Case Study: A Three-Helix Minibinder Against a DUF2007 Domain-Containing Protein

The target is a DUF2007 domain-containing protein from Candidatus Thermoplasmatota, possibly one domain of a longer chain.

Target sequence: MAYAIFEIKKENENIVDEIKKDDLVSRQSIWTRDAKSLGIEGNSIFLKIEGDEEAIKKAEEILKEKAKKLEGGEKEKVNEKFIADEEKASEGIGFIFG

Starting binder sequence, 79 residues: SERYREAWFRRAVEVLEILLEALLNRGDDDTNVYRDAISEAERLIIEMKRYLREGGSAEEFRFIRYRVQKAIRIIFRIL

Co-folded model of the target and the binder:
Amino acid sequence: MAYAIFEIKKENENIVDEIKKDDLVSRQSIWTRDAKSLGIEGNSIFLKIEGDEEAIKKAEEILKEKAKKLEGGEKEKVNEKFIADEEKASEGIGFIFG
Amino acid sequence: SERYREAWFRRAVEVLEILLEALLNRGDDDTNVYRDAISEAERLIIEMKRYLREGGSAEEFRFIRYRVQKAIRIIFRIL
Repeated sequence: MAYAIFEIKKENENIVDEIKKDDLVSRQSIWTRDAKSLGIEGNSIFLKIEGDEEAIKKAEEILKEKAKKLEGGEKEKVNEKFIADEEKASEGIGFIFG
Repeated sequence: SERYREAWFRRAVEVLEILLEALLNRGDDDTNVYRDAISEAERLIIEMKRYLREGGSAEEFRFIRYRVQKAIRIIFRIL
């Protein structure tokens, strides 16, 4: 299982709808956060996709010039913010299915 | 076991259907995470129902379960 993070300018946010409609990509884990909610400067939207490398590659093709695929240290730093936000969400839930 | 996976998904569908209804009834929440939650819940219900109908691999089960658990944690926070 792999992941990718894309930075999308607010003006291009509608491309996320296309990602969610694609038969292959829509079956991956897809979450977006605006920069403010992640504590990042600017008004970009961040898209995290987790799943198959083939699906991630397809997502990159759909996004093309409308998004920047984050790499290296930048990718890792933004991913840490996604994870921290998710961990805050889980602190209030003591029980999951099993 | 296949019985375990089926029972898990049947329960998960029931939970997500309740949470999806609650999300839809909130009204004017237009945040990215709110829209993502509705979309992910809808997709997960479809995929789990297909799995229950057609079967699937243990690997597919584990990934869908991961997505369900992540979605529920996030939904609980925003509701």

No binding was measured in this study: the structures, and the effects of every mutation, are computed predictions.

The modelled site on the target combined a strand, a helix and two loops. The strand ran through Ser29, Ile30, Trp31, Thr32 and Arg33, with Trp31 offering a broad aromatic surface. Beside it lay Lys20, the acidic Glu50 and Glu86, and a greasy patch formed by Ile93, Ile96 and Phe97. In the starting binder, helix 1 met Phe97 through Trp8, Arg11, Ala12 and Val15. Helix 2 lay along the strand, where Asp36 formed a salt bridge with the target's Lys20 and hydrogen bonds with Thr32. Helix 3 supplied Phe63, Tyr66, Arg67 and Lys70, the last forming salt bridges with the target's Glu50 and Glu86. This binder was the first template; each variant was built on the best design up to that point.

The first variant modelled was Gln69→Arg, on helix 3, and the mutation appeared to impair predicted binding to the target severely. Gln69 had rested against the target's Ile96. With Arg69 the model gave no trustworthy placement, so its new contacts cannot be read. A likely reason is that a positive charge suits the greasy surroundings of Ile96 poorly. The template was unchanged.

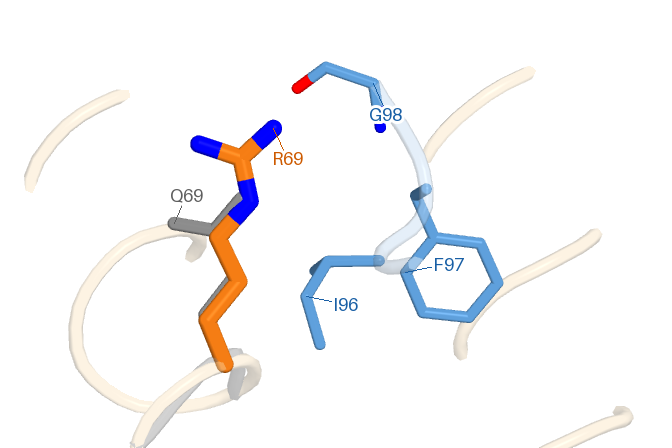
Gln69→Arg, with the variant laid onto the earlier design's pose, near the target's Ile96, Phe97 and Gly98; the old side chain is gray, the new one orange and the target's residues blue. Throughout, dashed lines are the polar contacts of just the one model drawn; a bond that most other predictions lack is treated as absent in the text.

The next variant joined Ala37→Ser on helix 2 with Phe76→Leu on helix 3. Against the target, it was predicted to perform better than the template, and it became the new one. Ser37 kept Ala37's contact with the target's Trp31, while Leu76 lost the contact Phe76 had made with Ile93. Elsewhere, the binder's Ser39 gained a hydrogen bond to Lys20 and Phe63 reached Glu50, though Val33 lost Trp31. The pair cannot be separated, and the contacts explain the gain only in part.

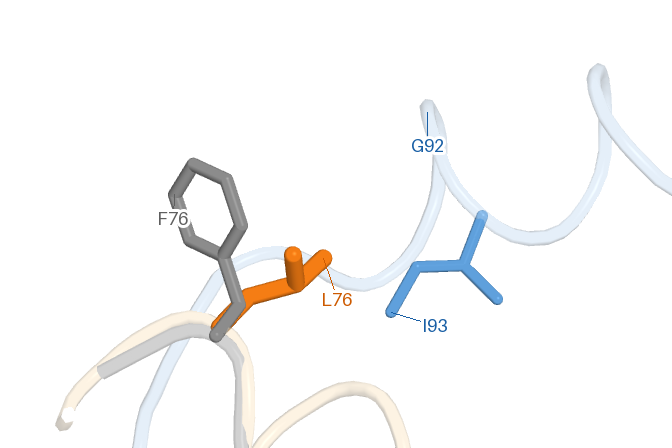
Phe76→Leu near the target's Gly92 and Ile93.

Phe63→Leu and Arg73→Gln, both on helix 3, were then combined. What they did to predicted binding was weaken it, by a wide margin, and the template stayed. Phe63 had touched the target's Met1, Gln28, Glu50 and Gly51; Leu63 held no lasting contact. Arg73 had only grazed Glu86 and Ser90, whereas Gln73 met Phe97 in a changed pose. Leucine's smaller, non-aromatic side chain may have filled the site less well, but the shared change leaves the blame undivided.

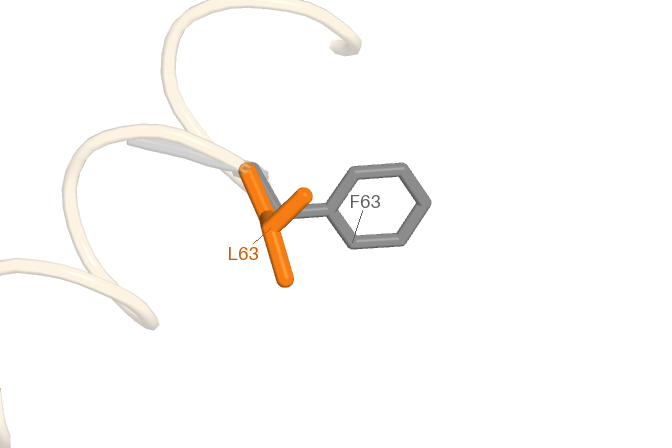
Phe63→Leu, with the old binder laid onto the new pose; no target residue lies close enough to be drawn.

Carrying Glu47→Asp on helix 2, the binder was expected to attach to the target more firmly, and this variant became the template. Glu47 had contacted the target's Arg27, which the shorter Asp47 only grazed. The clearer changes were nearby: the binder's Arg35 formed a salt bridge with Glu13, and Arg43 gained a hydrogen bond to the backbone of Gln28 and a contact with Ile30. Ser39 lost its hydrogen bond to Lys20. The benefit may therefore have come from the neighbours' rearrangement rather than from Asp47's own contact.

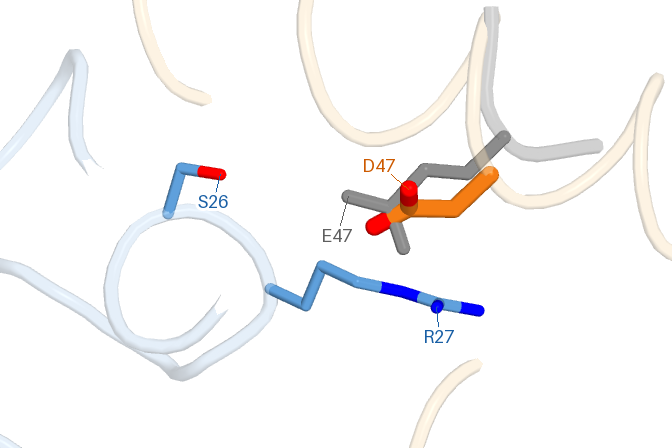
Glu47→Asp near the target's Ser26 and Arg27.

The following variant paired Val15→Tyr on helix 1 with Asp36→Phe on helix 2, and it appeared to impair predicted binding to the target severely. The template was retained. Val15 had touched Ile96, while Asp36 had held Lys20 by a salt bridge, hydrogen-bonded to Thr32 and its backbone, and contacted Trp31. Neither replacement could be placed with confidence. Phenylalanine has no charge with which to answer Lys20, a plausible cause, although Val15→Tyr may have contributed.

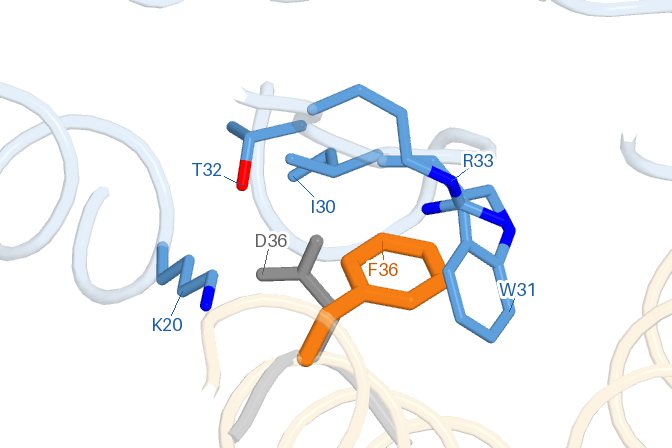
Asp36→Phe, with the variant laid onto the earlier design's pose, near the target's Lys20, Ile30, Trp31, Thr32 and Arg33.

Arg11→Val on helix 1 and Ser37→Tyr on helix 2 came together next. Against the target, this variant was predicted to perform far worse than the template, which was kept. Arg11 had lain against Phe97 and Ser37 against Trp31; the model placed neither new residue reliably. Tyrosine is much larger than the alanine or serine previously accepted at position 37, so crowding is possible, but the effects of the two mutations remain entangled.

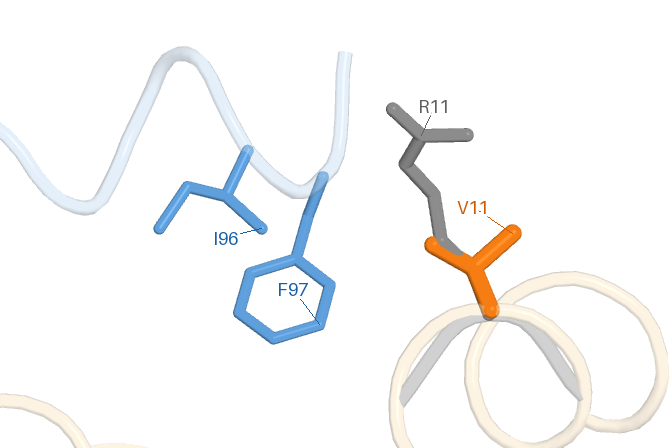
Arg11→Val, with the variant laid onto the earlier design's pose, near the target's Ile96 and Phe97.

Another variant carried Asn32→Phe on helix 2 and Arg67→Gln on helix 3. What these mutations did to predicted binding was weaken it greatly, leaving the template in place. Asn32 had touched Thr32 of the target. Arg67 had hydrogen-bonded to the backbone of Arg27 and contacted Arg27, Gln28 and Ser29. In a shifted pose, neither Phe32 nor Gln67 kept a steady contact. Glutamine is shorter than arginine and uncharged, which may have mattered, but this pair alone cannot show it.

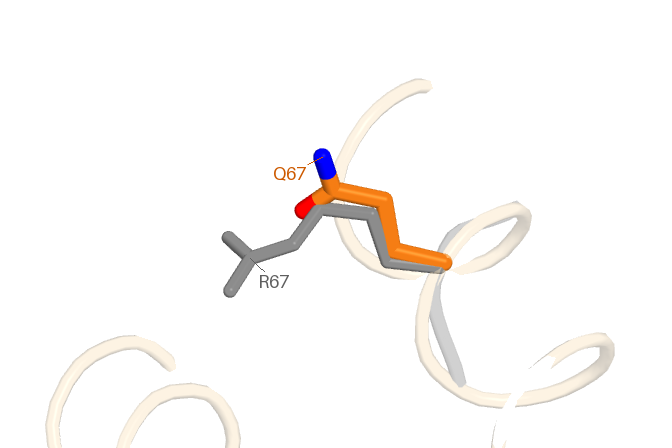
Arg67→Gln, with the old binder laid onto the new pose; no target residue lies close enough to be drawn.

Carrying Arg67→Ala alone, the binder was expected to attach to the target far less firmly, so the template did not change. The same backbone hydrogen bond to Arg27 and contacts with Arg27, Gln28 and Ser29 were at stake, and Ala67 had no dependable pose. Alanine's small, nonpolar side chain cannot replace arginine's reach or hydrogen bonding. As a single mutation, this variant ties the predicted loss to position 67 itself.

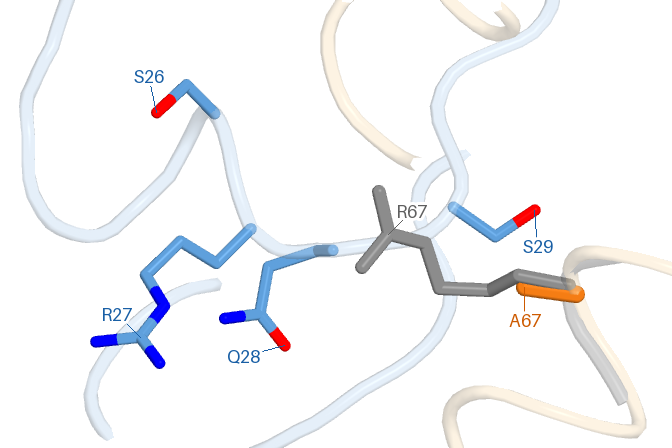
Arg67→Ala, with the variant laid onto the earlier design's pose, near the target's Ser26, Arg27, Gln28 and Ser29.

Two helix 2 mutations, Arg43→His and Ile46→Arg, were modelled together, and they appeared to enhance predicted binding to the target. This variant became the template. Arg43 had hydrogen-bonded to the backbones of Ser26 and Gln28; His43 instead hydrogen-bonded to the backbone of Lys20 and touched Lys20 and Ser26. Ile46 had made no steady contact, whereas Arg46 hydrogen-bonded to Ser26 and its backbone. Ser39 also regained its hydrogen bond to Lys20. A polar side chain at position 46 probably suited Ser26 better than a greasy one, though the gain belongs to the pair.

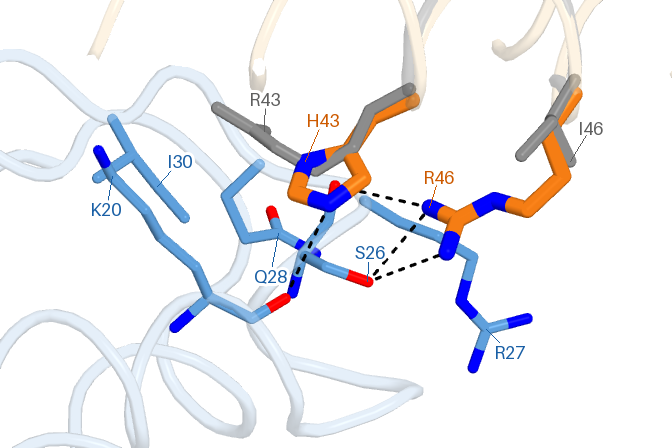
Arg43→His and Ile46→Arg near the target's Lys20, Ser26, Arg27, Gln28 and Ile30.

Arg11→Leu on helix 1 was next joined to Asn32→Lys on helix 2. Against the target, the variant was predicted to perform worse than the template, which therefore stood. Leu11 lost Arg11's contact with Phe97, and the binder's Ala12 lost its own. Asn32 had hydrogen-bonded to Thr32; Lys32 gave that up for salt bridges with Glu13 and Asp34 and a contact with Ile45, but sat near the like-charged Lys10. The new salt bridges evidently did not offset the losses in the model.

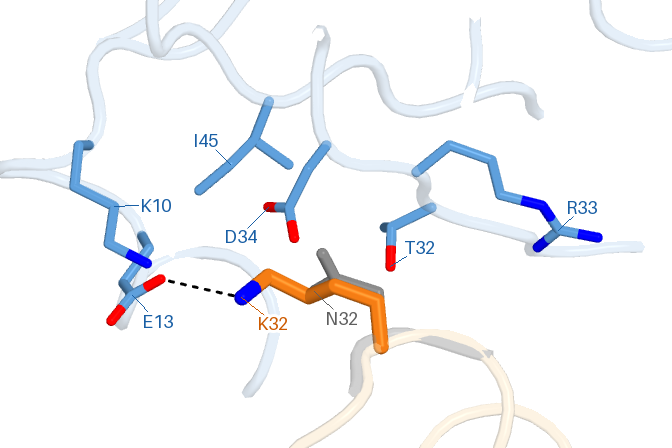
Asn32→Lys near the target's Lys10, Glu13, Thr32, Arg33, Asp34 and Ile45.

Ser39→Tyr on helix 2 and Arg73→Ser on helix 3 formed another pair. What they did to predicted binding was weaken it by a large margin, and the template was kept. Tyr39 still met Lys20, now hydrogen-bonding to its backbone, and Ser73 still touched Ala89 and Ser90. The binder's His43, however, lost its contacts with Lys20 and Ser26. The bulk of Tyr39 may have displaced His43, but Arg73→Ser cannot be excluded as a cause.

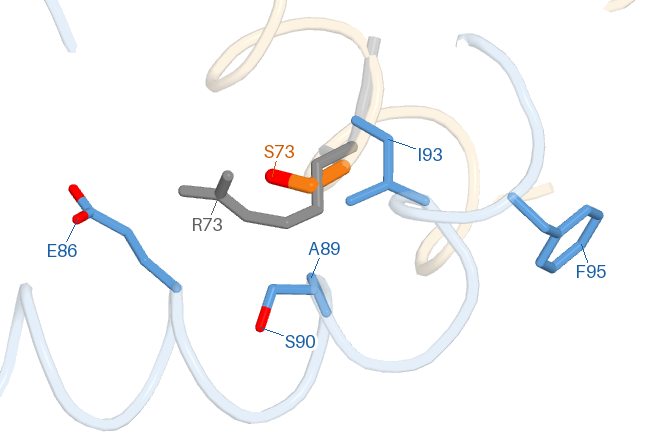
Arg73→Ser near the target's Glu86, Ala89, Ser90, Ile93 and Phe95.

Carrying Asp47→Ser on helix 2 and Arg73→Ile on helix 3, the binder was expected to attach to the target far less firmly. The template remained as before. Asp47 had grazed Ser26 and Arg27; Ser47 had no steady contact. Ile73 kept Ala89 and exchanged Ser90 for Ile93. Arg67 and Arg77 gained contacts, but Ser39 lost Lys20 and His43 lost its hydrogen bond to that residue's backbone. Losing the negative charge near Arg27 may have hurt, though the pair does not isolate it.

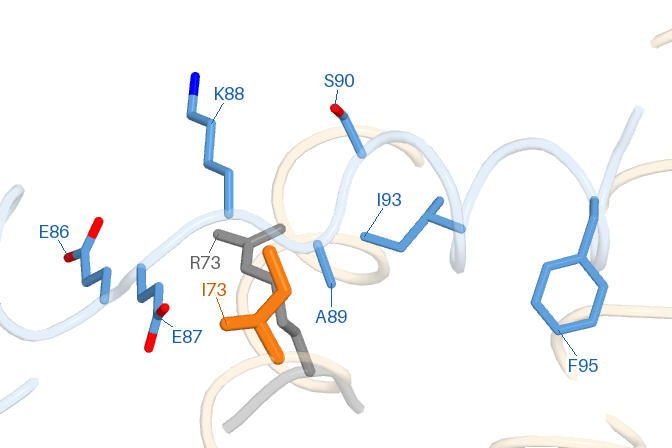
Arg73→Ile near the target's Glu86, Glu87, Lys88, Ala89, Ser90, Ile93 and Phe95.

The next model held Arg46→Lys and Asp47→Asn, neighbours on helix 2, and the pair appeared to impair predicted binding to the target severely. The template was not replaced. Lys46 lost both of Arg46's hydrogen bonds at Ser26, despite keeping the positive charge, while Asn47 still grazed Arg27. His43 moved from the backbone of Lys20 to that of Ser26, and Phe63 lost Gln28. Charge alone seems not to have sufficed at position 46, although Asp47→Asn also removed a negative charge.

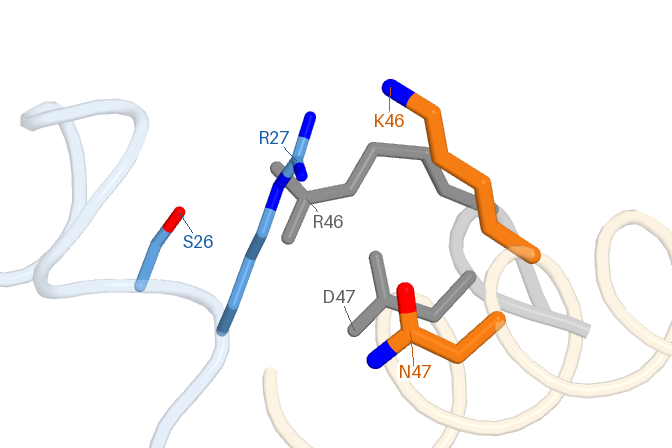
Arg46→Lys and Asp47→Asn near the target's Ser26 and Arg27.

Arg11→Phe on helix 1 was then combined with Glu40→Asn on helix 2. Against the target, this variant was predicted to perform far worse than the template, which was retained. Yet Phe11 kept Phe97 and added Ile96, while Asn40 kept Trp31, added Ser29 and hydrogen-bonded to the backbone of Ile30. Elsewhere, Ala12 lost Phe97, Val33 lost Arg33 and Ser39 lost its hydrogen bond to Lys20. The contacts do not satisfactorily explain so large a drop.

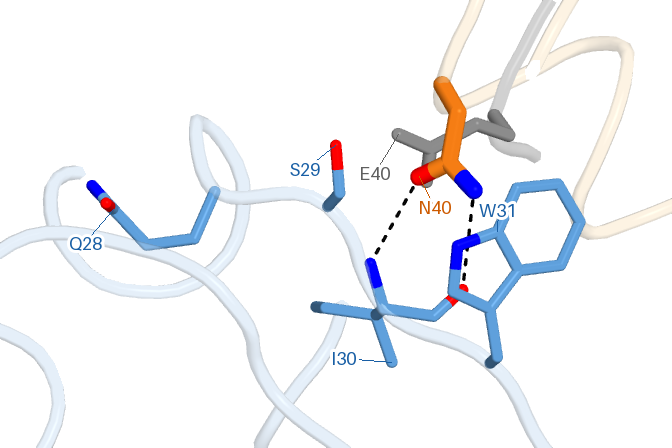
Glu40→Asn near the target's Gln28, Ser29, Ile30 and Trp31.

Arg46→Ile on helix 2 and Lys70→Glu on helix 3 were also tried together. What they did to predicted binding was weaken it greatly, and the template stayed. Arg46 had hydrogen-bonded at Ser26, and Lys70 had contacted Trp31 and formed salt bridges with Glu50 and Glu86. Neither new residue had a reliable pose. Glu70 would bring a negative charge towards two acidic target residues, so repulsion is a reasonable inference, but Arg46→Ile may share responsibility.

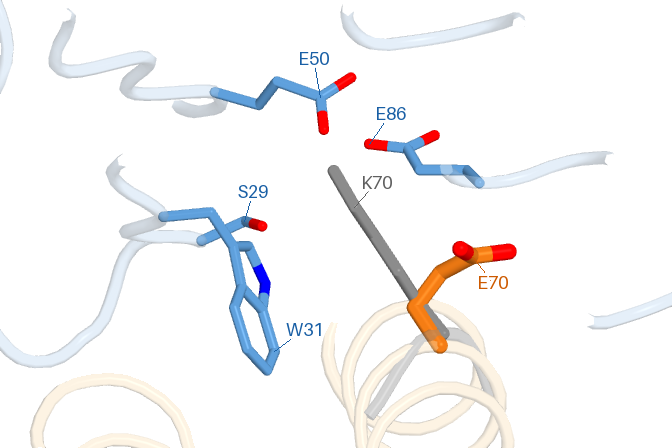
Lys70→Glu, with the variant laid onto the earlier design's pose, near the target's Ser29, Trp31, Glu50 and Glu86.

Carrying only Arg46→His, the binder was expected to attach to the target far less firmly, and the template was again kept. His46 made no steady contact in place of Arg46's hydrogen bonds to Ser26 and its backbone. The binder's His43 also lost its hydrogen bond to the backbone of Lys20 and its contact with Ser26. Histidine is shorter than arginine and probably could not reach as far. Here the predicted loss can be assigned to position 46.

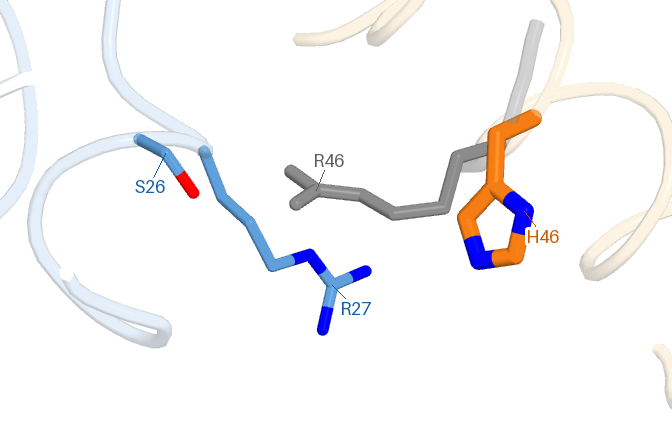
Arg46→His near the target's Ser26 and Arg27.

The best design overall was thus the variant that introduced Arg43→His and Ile46→Arg, which also carried Ala37→Ser, Phe76→Leu and Glu47→Asp. It was predicted to bind far better than the starting binder.

Final binder sequence: SERYREAWFRRAVEVLEILLEALLNRGDDDTNVYRDSISEAEHLIRDMKRYLREGGSAEEFRFIRYRVQKAIRIILRIL

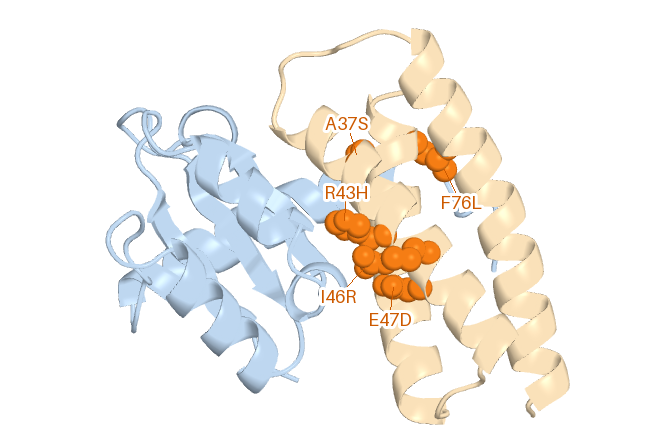
The whole final complex, with the target pale blue, the binder pale orange and the side chains that differ from the start shown as orange spheres.

Taken together, the predictions favor a binder that meets this target's polar and charged groups precisely while covering Trp31 and Phe97. The firmest lessons concern two arginines. Arg67, beside Arg27, Gln28 and Ser29, did not tolerate alanine, and glutamine failed there in a pair. Arg46, at Ser26, did not tolerate histidine, and lysine and isoleucine failed there in pairs. Both positions favor arginine's long, hydrogen-bonding side chain. Position 69, near Ile96, favors uncharged glutamine over arginine.

Other lessons are more tentative, because the mutations came in pairs. Asp36 is well matched to Lys20 and Thr32, and Lys70 to Glu50 and Glu86, so keeping their charges is sensible. Phe63 appears worth keeping as a large aromatic residue. Position 37 accepted a small serine against Trp31, while tyrosine there accompanied a large loss. Aspartate was favored at position 47, and both uncharged replacements belonged to failing pairs. Every replacement of Arg11 or Arg73 also came in a failing pair, which advises caution without proving that either arginine is essential. What to avoid, then, is shortening the arginines at 46 and 67, placing positive charge near Ile96, or setting negative charge against Glu50 and Glu86. New contacts alone are no guarantee: several variants gained them and were still predicted to bind worse.